Interviewer: The target is a putative bacterial thioesterase: MENAAYTGQIKVRFADTDANGHTYFGSYLVLADEVVSEYLAQVGWDGGTDGDFLTFTVNANIDFVGECMAWDILEVACSFTKLGNSSCALAFEMLNTSTNEIATRGSFTYVFVDKETRKSRPIPQQIKDAIVAAQPELAA

The starting nanobody is: QLQLVESGGGLVQAGGSMRLSCAASGSVSDAYMGWHRQAPGKQRELVAAIRGDETEYDDSVKGRFTISRDNTKNTVYLQMNSLKVEDTAVYYCARWVRGPKLETYWGQGTQVTVSS

The predicted pose of the binder on its target:
């Protein structure tokens, strides 16, 4: 992913792997989410624990391209690809820096929900503004 | 051809110590290697793993077992202290090797028997 808005590193943990040394397919989503969450925090999105909203991951897509072993260091690059009224999408790509090969490509889709009514609500303007500041291409 | 040869097993009394060795036919300096064990009627389970300066242990052996390597001898060791009867098993050396797909290479195993 060229010109990613955020890039972080994460080490594949031994617990992420099976007896044959392969990283469990589901562990890749957890590894991606951990680095993506750093970017979300950077734009003021800390899981909705403050204020009157919640967020849900309503969709995740992932393509498994290359295999990872325990203690491989992955570089996770991510950017928002869509910024809607109550929802947004973020793409990620994992490079295995130990092999210089792509490990996975994927995306997450998030929805903002009112804490009390449990209905969708607009993305808080402060978060929207921070995302556009980090990714000016998303400006309407 | 990659070969792994275990040695050092045998009979030991509970509370005793034993060191297993795994001699490899190639360099171990950056190799992903480990020890597994299989008790009678049980599935083979990971005991310890090493790669570079990283090590990991099964919870049942933490603080009692130590995995290490000697790069000049192309050998990986498992030092087993404070042995318990439940440590009785065949111990296998393993190496995970990248290629067209990830492959695991096993030694033939060495028996460790801990008597009460």
């Amino acid at each position: 992913m060229e010109n990613a808005a955020y890039t972080g590193q994460i080490k594949v943990r031994f617990a992420d792997t099976d007896a044959n040394g392969h990283t469990y397919f589901g562990s890749y989503l957890v590894l991606a989410d951990e680095v993506v969450s750093e970017y979300l925090a950077q734009v003021g999105w800390d899981g909705g624990t403050d204020g009157d909203f919640l967020t849900f991951t309503v969709n995740a897509n992932i393509d498994f391209v290359g295999e990872c072993m325990a203690w491989d260091i992955l570089e996770v690059a991510c950017s928002f690809t869509k910024l809607g009224n109550s929802s947004c999408a973020l793409a990620f790509e994992m490079l295995n820096t130990s092999t210089n090969e792509i490990a996975t490509r994927g995306s997450f889709t998030y929805v903002f929900v009112d804490k009390e009514t449990r209905k969708s609500r607009p993305i808080p303007q402060q978060i929207k503004d921070a995302i556009v500041a980090a990714q000016p291409e998303l400006a309407a | 051809q990659l070969q792994l040869v275990e040695s050092g097993g045998g009979l030991v009394q509970a509370g005793g110590s034993m060191r297993l060795s795994c001699a490899a036919s190639g360099s171990v300096s950056d190799a992903y290697m480990g020890w597994h064990r299989q008790a009678p009627g049980k599935q083979r389970e990971l005991v310890a793993a090493i790669r570079g300066d990283e090590t990991e242990y099964d919870d049942s052996v933490k603080g009692r077992f130590t995995i290490s390597r000697d790069n000049t001898k192309n050998t990986v060791y498992l030092q087993m202290n404070s042995l318990k009867v439940e440590d009785t098993a065949v111990y296998y050396c393993a190496r995970w090797v990248r290629g067209p797909k990830l492959e695991t290479y096993w030694g033939q195993g060495t028996q460790v028997t801990v008597s009460s």

Designer: All structures and outcomes here are computed, with no binding measurements behind them.

Interviewer: Numbering each chain sequentially, the first trial is R51E in CDR2. Arg51 lies against target Trp71, hydrogen-bonds to the Ala70 backbone and forms a salt bridge with Asp72. What happens?

Designer: The predicted effect is strongly negative, and no reliable binding pose emerges. Glutamate probably forfeits both polar links while bringing a negative charge near Asp72.

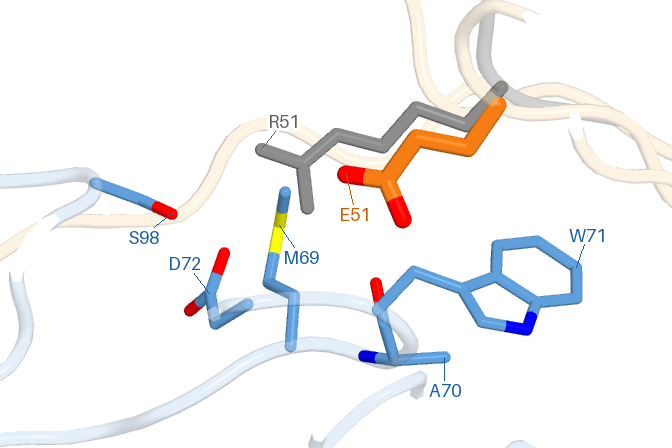
R51E is overlaid on the earlier pose near target Ala70, Trp71 and Asp72, with the old side chain gray, the new orange and target residues blue. The close-ups each come from a single predicted structure, whose polar contacts are dashed; a bond that most other predictions lack is treated as absent in the text.

Interviewer: What about W96Y in CDR3, where tryptophan rests on target Gly21?

Designer: It has a negative predicted effect. Tyrosine touches both Asn20 and Gly21 on the target, so the contacts alone don't explain the setback.

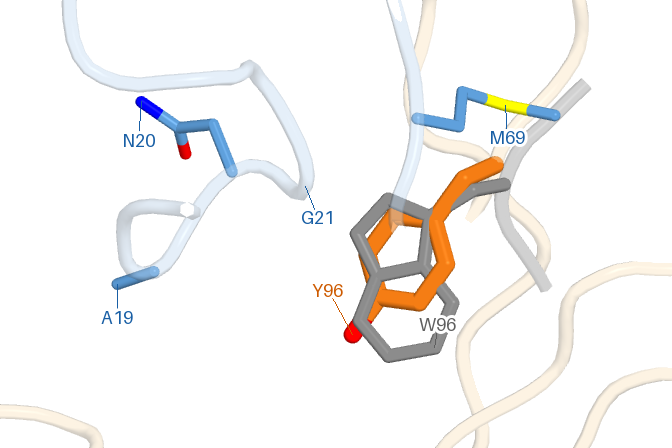
W96Y is shown beside target Asn20 and Gly21.

Interviewer: Y32L and K101R come together. Tyr32, in CDR1, meets target Met69, Ala70 and Trp71, while Lys101, in CDR3, grazes Glu67.

Designer: The predicted effect is positive, and this becomes the incumbent, the design that further edits build on. Leucine keeps the same partners, and arginine still only grazes Glu67. A smaller hydrophobic residue may fit this patch more comfortably, but neither edit can be credited alone.

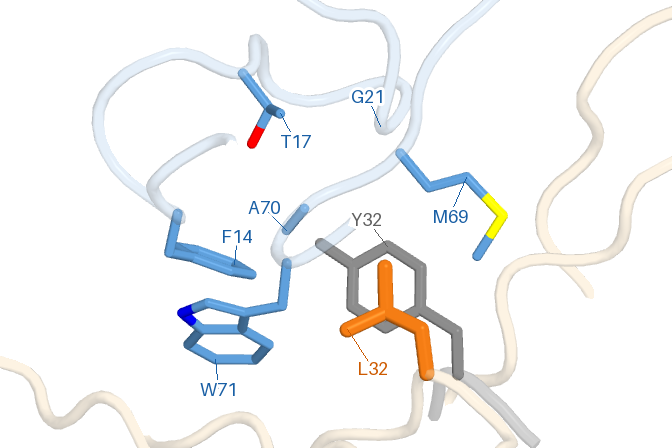
Y32L appears with target Met69, Ala70 and Trp71.

Interviewer: How does I50M fare? This CDR2 isoleucine hardly reaches target Trp71.

Designer: The predicted effect is about neutral, so the incumbent stays. Methionine is just as peripheral, which may explain the tolerance, although binder Ala49 loses contact with Trp71.

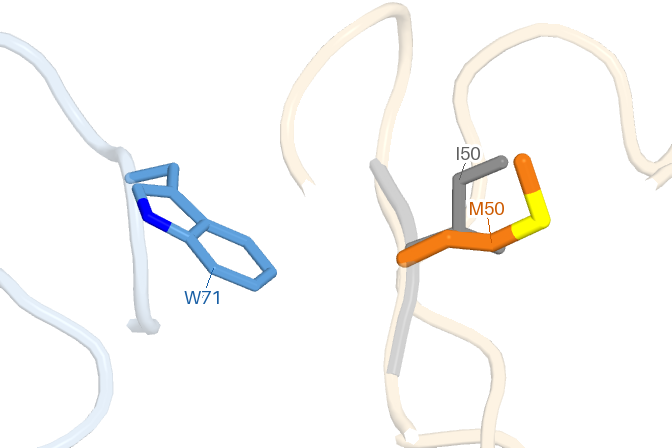
I50M is drawn near target Trp71.

Interviewer: R98L replaces a CDR3 arginine that touches target Met69 and Thr99 and pairs with the charge of Asp72.

Designer: That edit's predicted effect is negative. Leucine retains Met69 and Thr99 and adds target Glu67, but the salt bridge disappears. Extra nonpolar contact apparently cannot replace it.

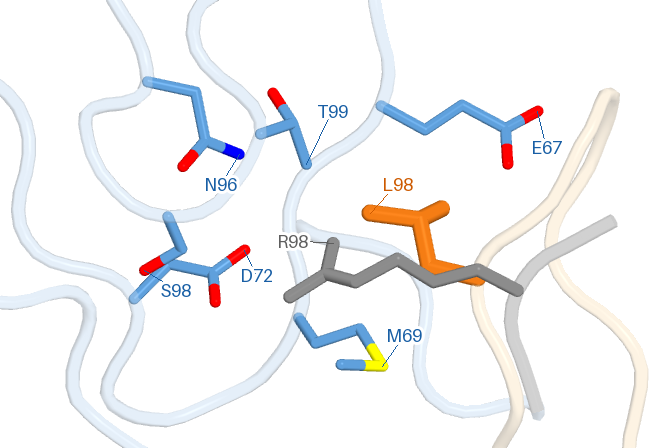
R98L is shown among target Glu67, Met69, Asp72 and Thr99.

Interviewer: And L32W, where leucine sits against target Met69, Ala70 and Trp71?

Designer: The predicted effect is sharply negative. The nanobody has no trustworthy placement, plausibly because the large, rigid indole cannot fit where leucine does.

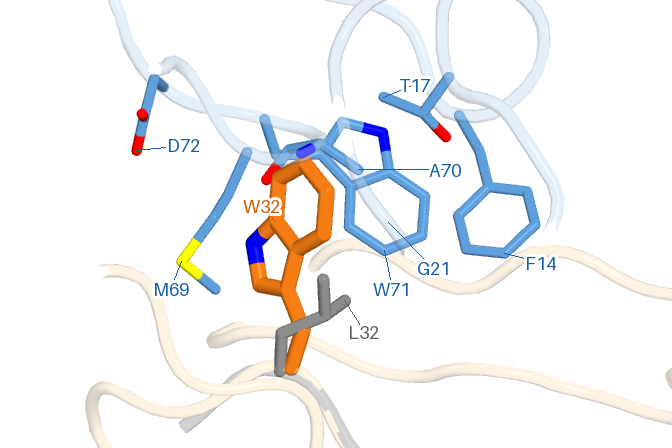
L32W is overlaid on the earlier pose beside target Met69, Ala70 and Trp71.

Interviewer: Next is L102K in CDR3. Leu102 contacts target Gly21, His22 and Met69, and its backbone hydrogen-bonds to Glu67.

Designer: With a roughly neutral predicted effect, it isn't kept. Lysine retains only His22, while binder Trp96 settles against target Asn20 and Gly21, perhaps offsetting the losses.

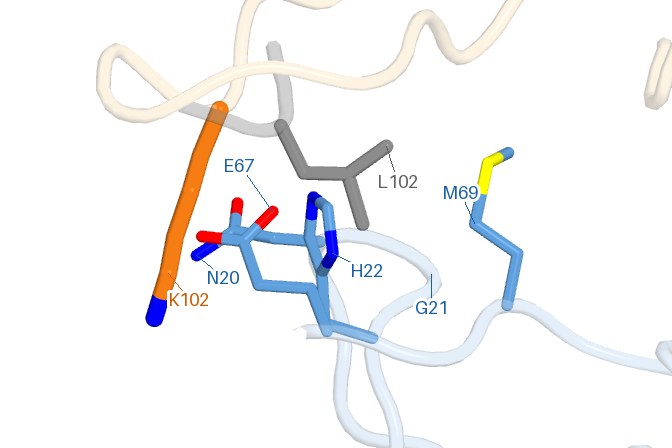
L102K appears with target Gly21, His22, Glu67 and Met69.

Interviewer: What does E54W do? Glu54, in CDR2, forms a salt bridge with target Lys11 and leans on Trp71.

Designer: Its predicted effect is negative. Tryptophan touches both partners, and binder Leu32 and Trp96 gain contact with target Phe14, but the charge pair is gone. Lys11 seems better served by a carboxylate than by a ring.

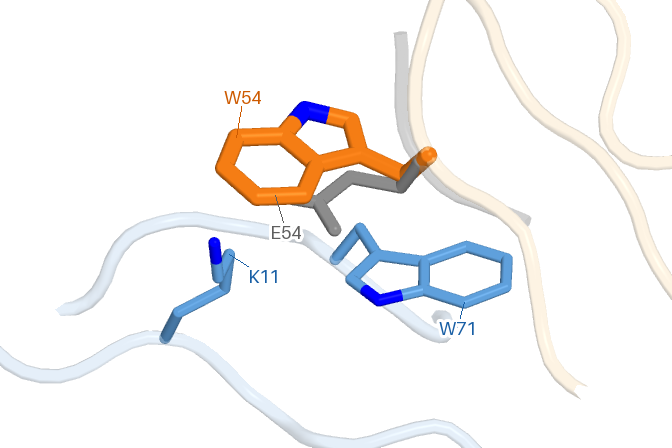
E54W is drawn with target Lys11 and Trp71.

Interviewer: Then comes W96I. In the incumbent, Trp96 only brushes target Ala19, Asn20, Gly21 and Met69.

Designer: Here the predicted effect is positive, and Ile96 is carried forward. It fits against Asn20 and Met69. Binder Leu32 trades target Ala70 for Gly21, binder Leu102 trades Gly21 for Glu67, and binder Arg51 gains Met69. A compact, branched side chain may let the surrounding loops seat better.

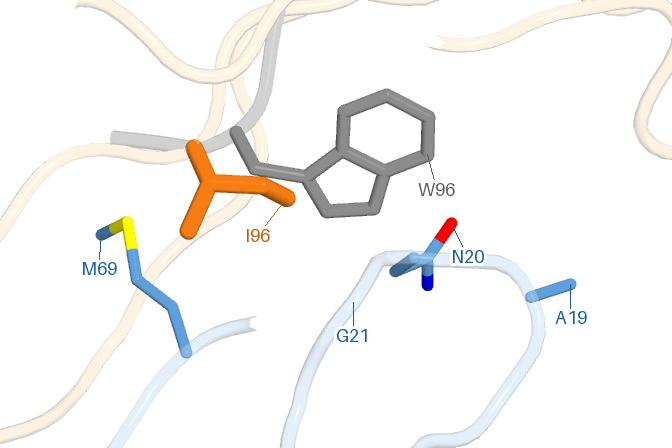
W96I is shown beside target Ala19, Asn20, Gly21 and Met69.

Interviewer: What about A49R in CDR2? The alanine lies against target Phe14 and Trp71.

Designer: A large negative effect is predicted, with no dependable pose. A long, charged side chain probably finds neither room nor a countercharge beside those aromatic rings.

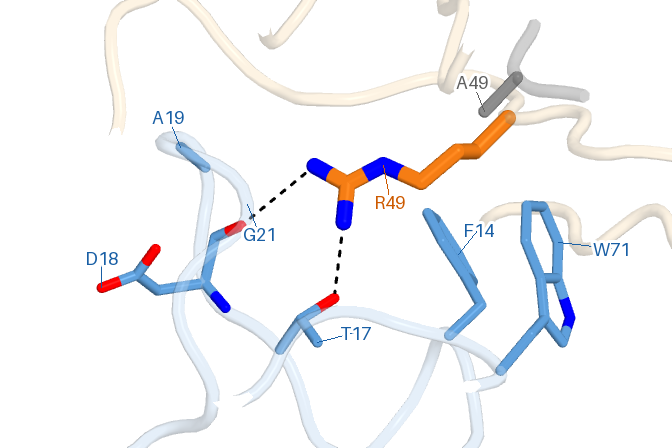
A49R appears near target Phe14 and Trp71.

Interviewer: L32Y is paired with L102F. Leu32 touches target Gly21, Met69 and Trp71, while Leu102 touches target His22, Glu67 and Met69, with its backbone bonded to Glu67.

Designer: Together their predicted effect is negative. Tyr32 meets Met69 and Ala70, but both it and binder Ala49 lose Trp71. Phe102 adds target Gly21 and Cys68 but drops the hydrogen bond. Either ring could be responsible.

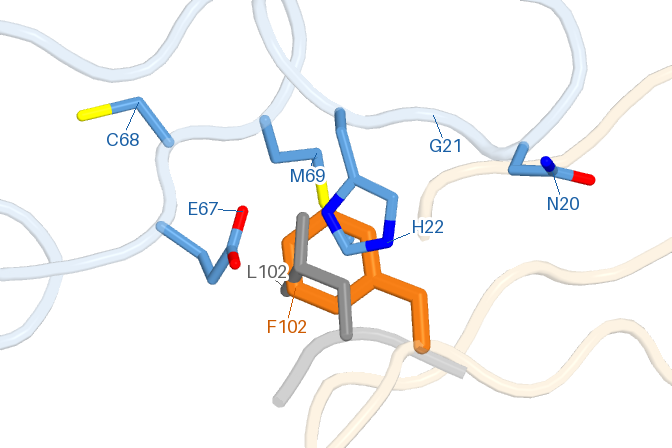
L102F is drawn among target Gly21, His22, Glu67, Cys68 and Met69.

Interviewer: How about I96T, given isoleucine's contacts with target Asn20 and Met69?

Designer: The predicted effect is positive, making this the incumbent. Threonine hydrogen-bonds to the Asn20 backbone, and binder Thr104 now reaches Asn20 too. Binder Leu32 and Ala49 lose target Gly21 and Trp71, respectively. Threonine keeps isoleucine's branching while adding a hydroxyl, which likely suits this loop's polar backbone.

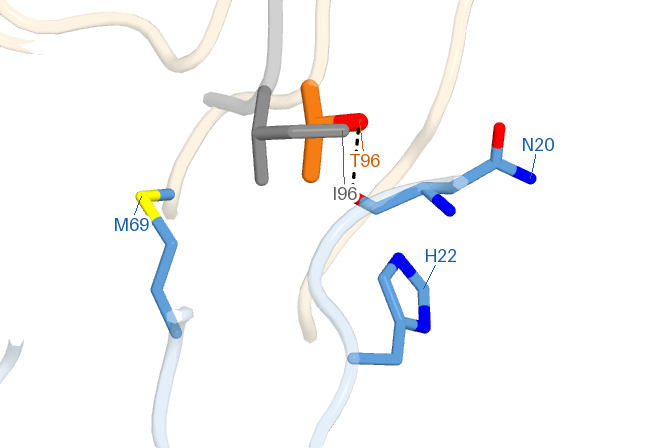
I96T is shown with target Asn20, His22 and Met69.

Interviewer: L102Y changes the leucine that contacts target His22, Glu67 and Met69 and bonds through its backbone to Glu67.

Designer: The effect is predicted to be negative. Tyrosine keeps those neighbors and hydrogen-bonds to the target backbone at Cys68 and Met69, while binder Thr96 adds packing against Asn20. The Glu67 bond is lost, however, so accommodating the ring may cost a more useful interaction.

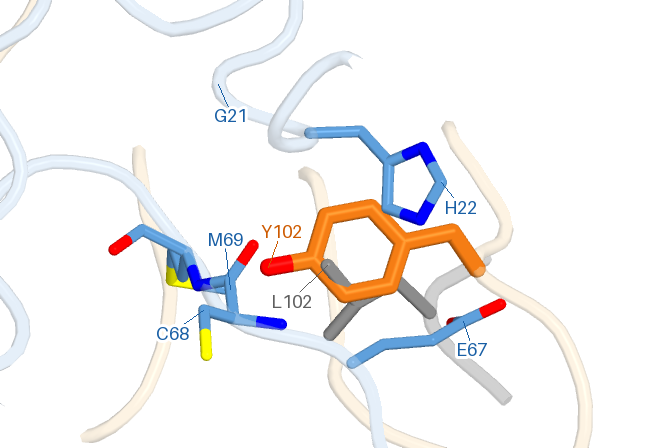
L102Y appears beside target His22, Glu67, Cys68 and Met69.

Interviewer: L102K returns, now alongside binder Thr96, with leucine starting from those same contacts. What is the outcome?

Designer: This time the predicted effect is negative. Lysine touches target His22 and Glu67 but leaves Met69, and its backbone bond switches to His22. Binder Leu32 and Arg51 lose target Trp71 and Met69, respectively, though Leu32 and Thr96 gain other contacts. The cost of lysine seems to depend on what occupies binder position 96.

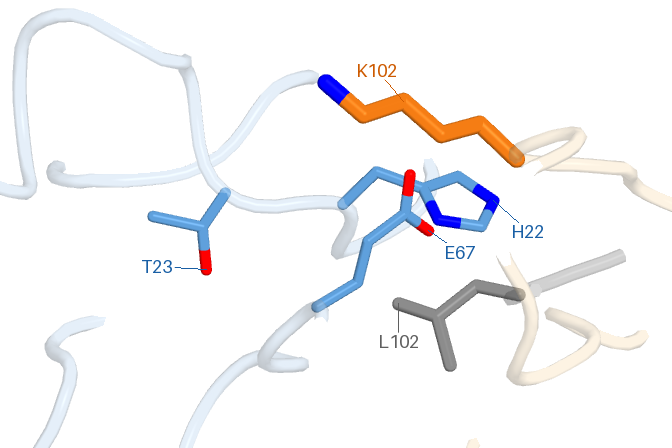
L102K is shown near target His22, Thr23 and Glu67, with the old binder overlaid on the new pose.

Interviewer: And T96K, at the threonine bonded to the target's Asn20 backbone?

Designer: The predicted effect is heavily negative. Lysine rests on target Gly21 without that bond. Binder His36, Leu102 and Thr104 lose their packing against target Ala19, Glu67 and Asn20, respectively, although binder Ala49 regains Trp71. A long, charged chain probably unsettles this whole corner.

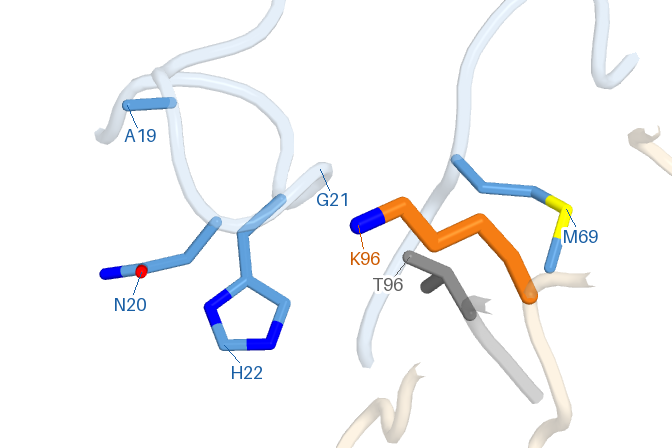
T96K is drawn with target Ala19, Asn20 and Gly21.

Interviewer: E56G comes with L102F. Glu56, in CDR2, lies along target Phe14 and Trp71, and Leu102 still meets target His22, Glu67 and Met69.

Designer: The pair has a strongly negative predicted effect. Glycine scarcely reaches either ring, and Phe102 adds target Cys68 but loses the Glu67 bond. Binder Thr96 and Thr104 let go of target Asn20, while binder Ala49 regains Trp71. Lost packing and a disturbed CDR3 may both contribute, but this trial cannot separate them.

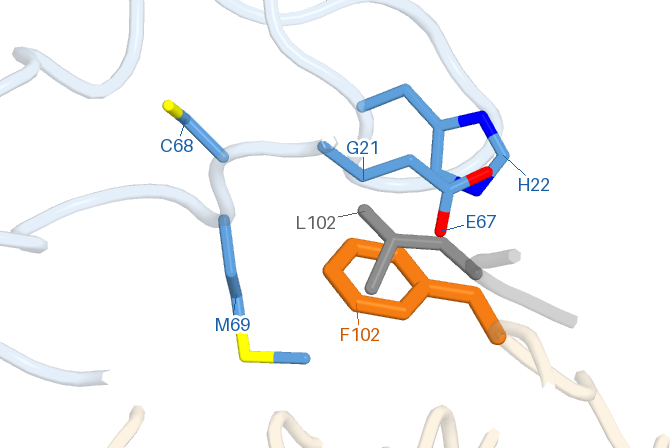
L102F appears among target His22, Glu67, Cys68 and Met69.

Interviewer: What does E56V do, starting from the same contacts with target Phe14 and Trp71?

Designer: Its predicted effect is essentially neutral, and Glu56 stays. Valine touches both rings, suggesting that this position supplies packing surface more than charge.

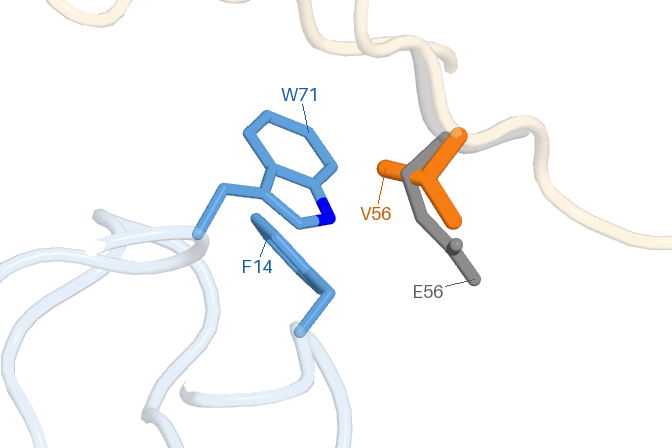
E56V is shown beside target Phe14 and Trp71.

Interviewer: Consider L32F with R51F. Leu32 contacts target Phe14, Met69 and Trp71. Arg51 touches Met69 and Trp71, bonds to the Ala70 and Trp71 backbones, and pairs with target Asp72.

Designer: The predicted effect is negative. Phe32 spreads onto target Asn20, Gly21 and Ala70, while Phe51 keeps Met69 and Trp71 without any polar links. Binder His36 gains a hydrogen bond to Asn20, and binder Ala49 loses Phe14. Losing arginine's bonds is a plausible cause, though neither edit is isolated.

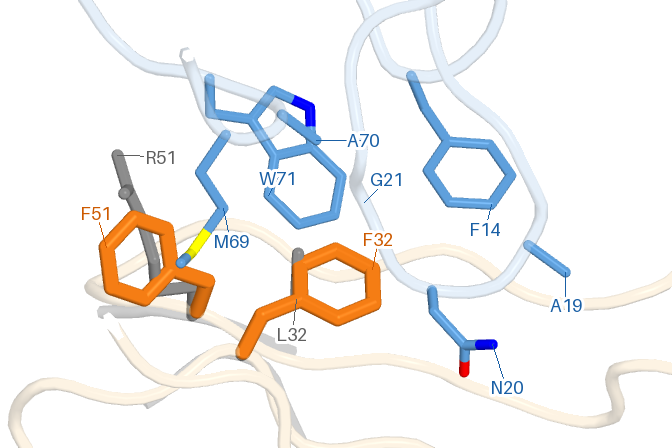
L32F and R51F are drawn with target Phe14, Asn20, Met69, Ala70 and Trp71.

Interviewer: Which design is best overall?

Designer: The incumbent carrying Y32L, W96T and K101R, whose combined predicted effect is strongly positive relative to the start. Its interface is modelled with confidence, and its sequence is: QLQLVESGGGLVQAGGSMRLSCAASGSVSDALMGWHRQAPGKQRELVAAIRGDETEYDDSVKGRFTISRDNTKNTVYLQMNSLKVEDTAVYYCARTVRGPRLETYWGQGTQVTVSS

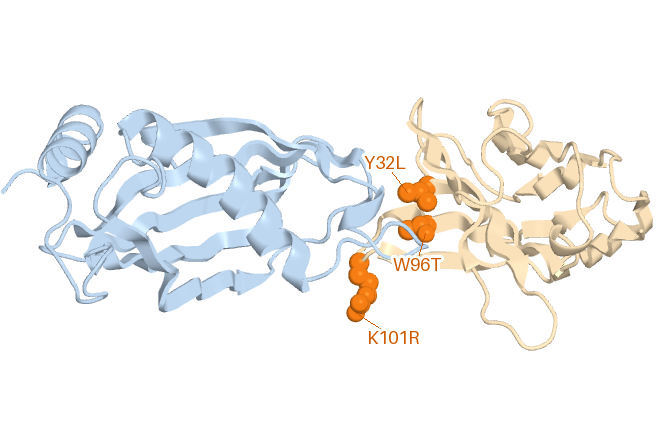
The final complex shows the target in pale blue and the binder in pale orange, with side chains changed from the start as orange spheres.

Interviewer: So what does this target want from a binder?

Designer: The predictions favor charge pairs around a snug hydrophobic patch. Binder Arg51 and Arg98 pair with target Asp72, and binder Glu54 with target Lys11. Against the target's Phe14, Met69 and Trp71, they favor modest binder side chains: leucine at 32, alanine at 49, and glutamate or valine at 56.

In CDR3, they favor a small, branched residue at 96, preferably threonine bonding to the target's Asn20 backbone, and leucine at 102 with its backbone bond to target Glu67. They argue against giving up salt bridges for packing, putting tryptophan at 32 or a ring at 102, and placing long, positively charged side chains at 49 or 96.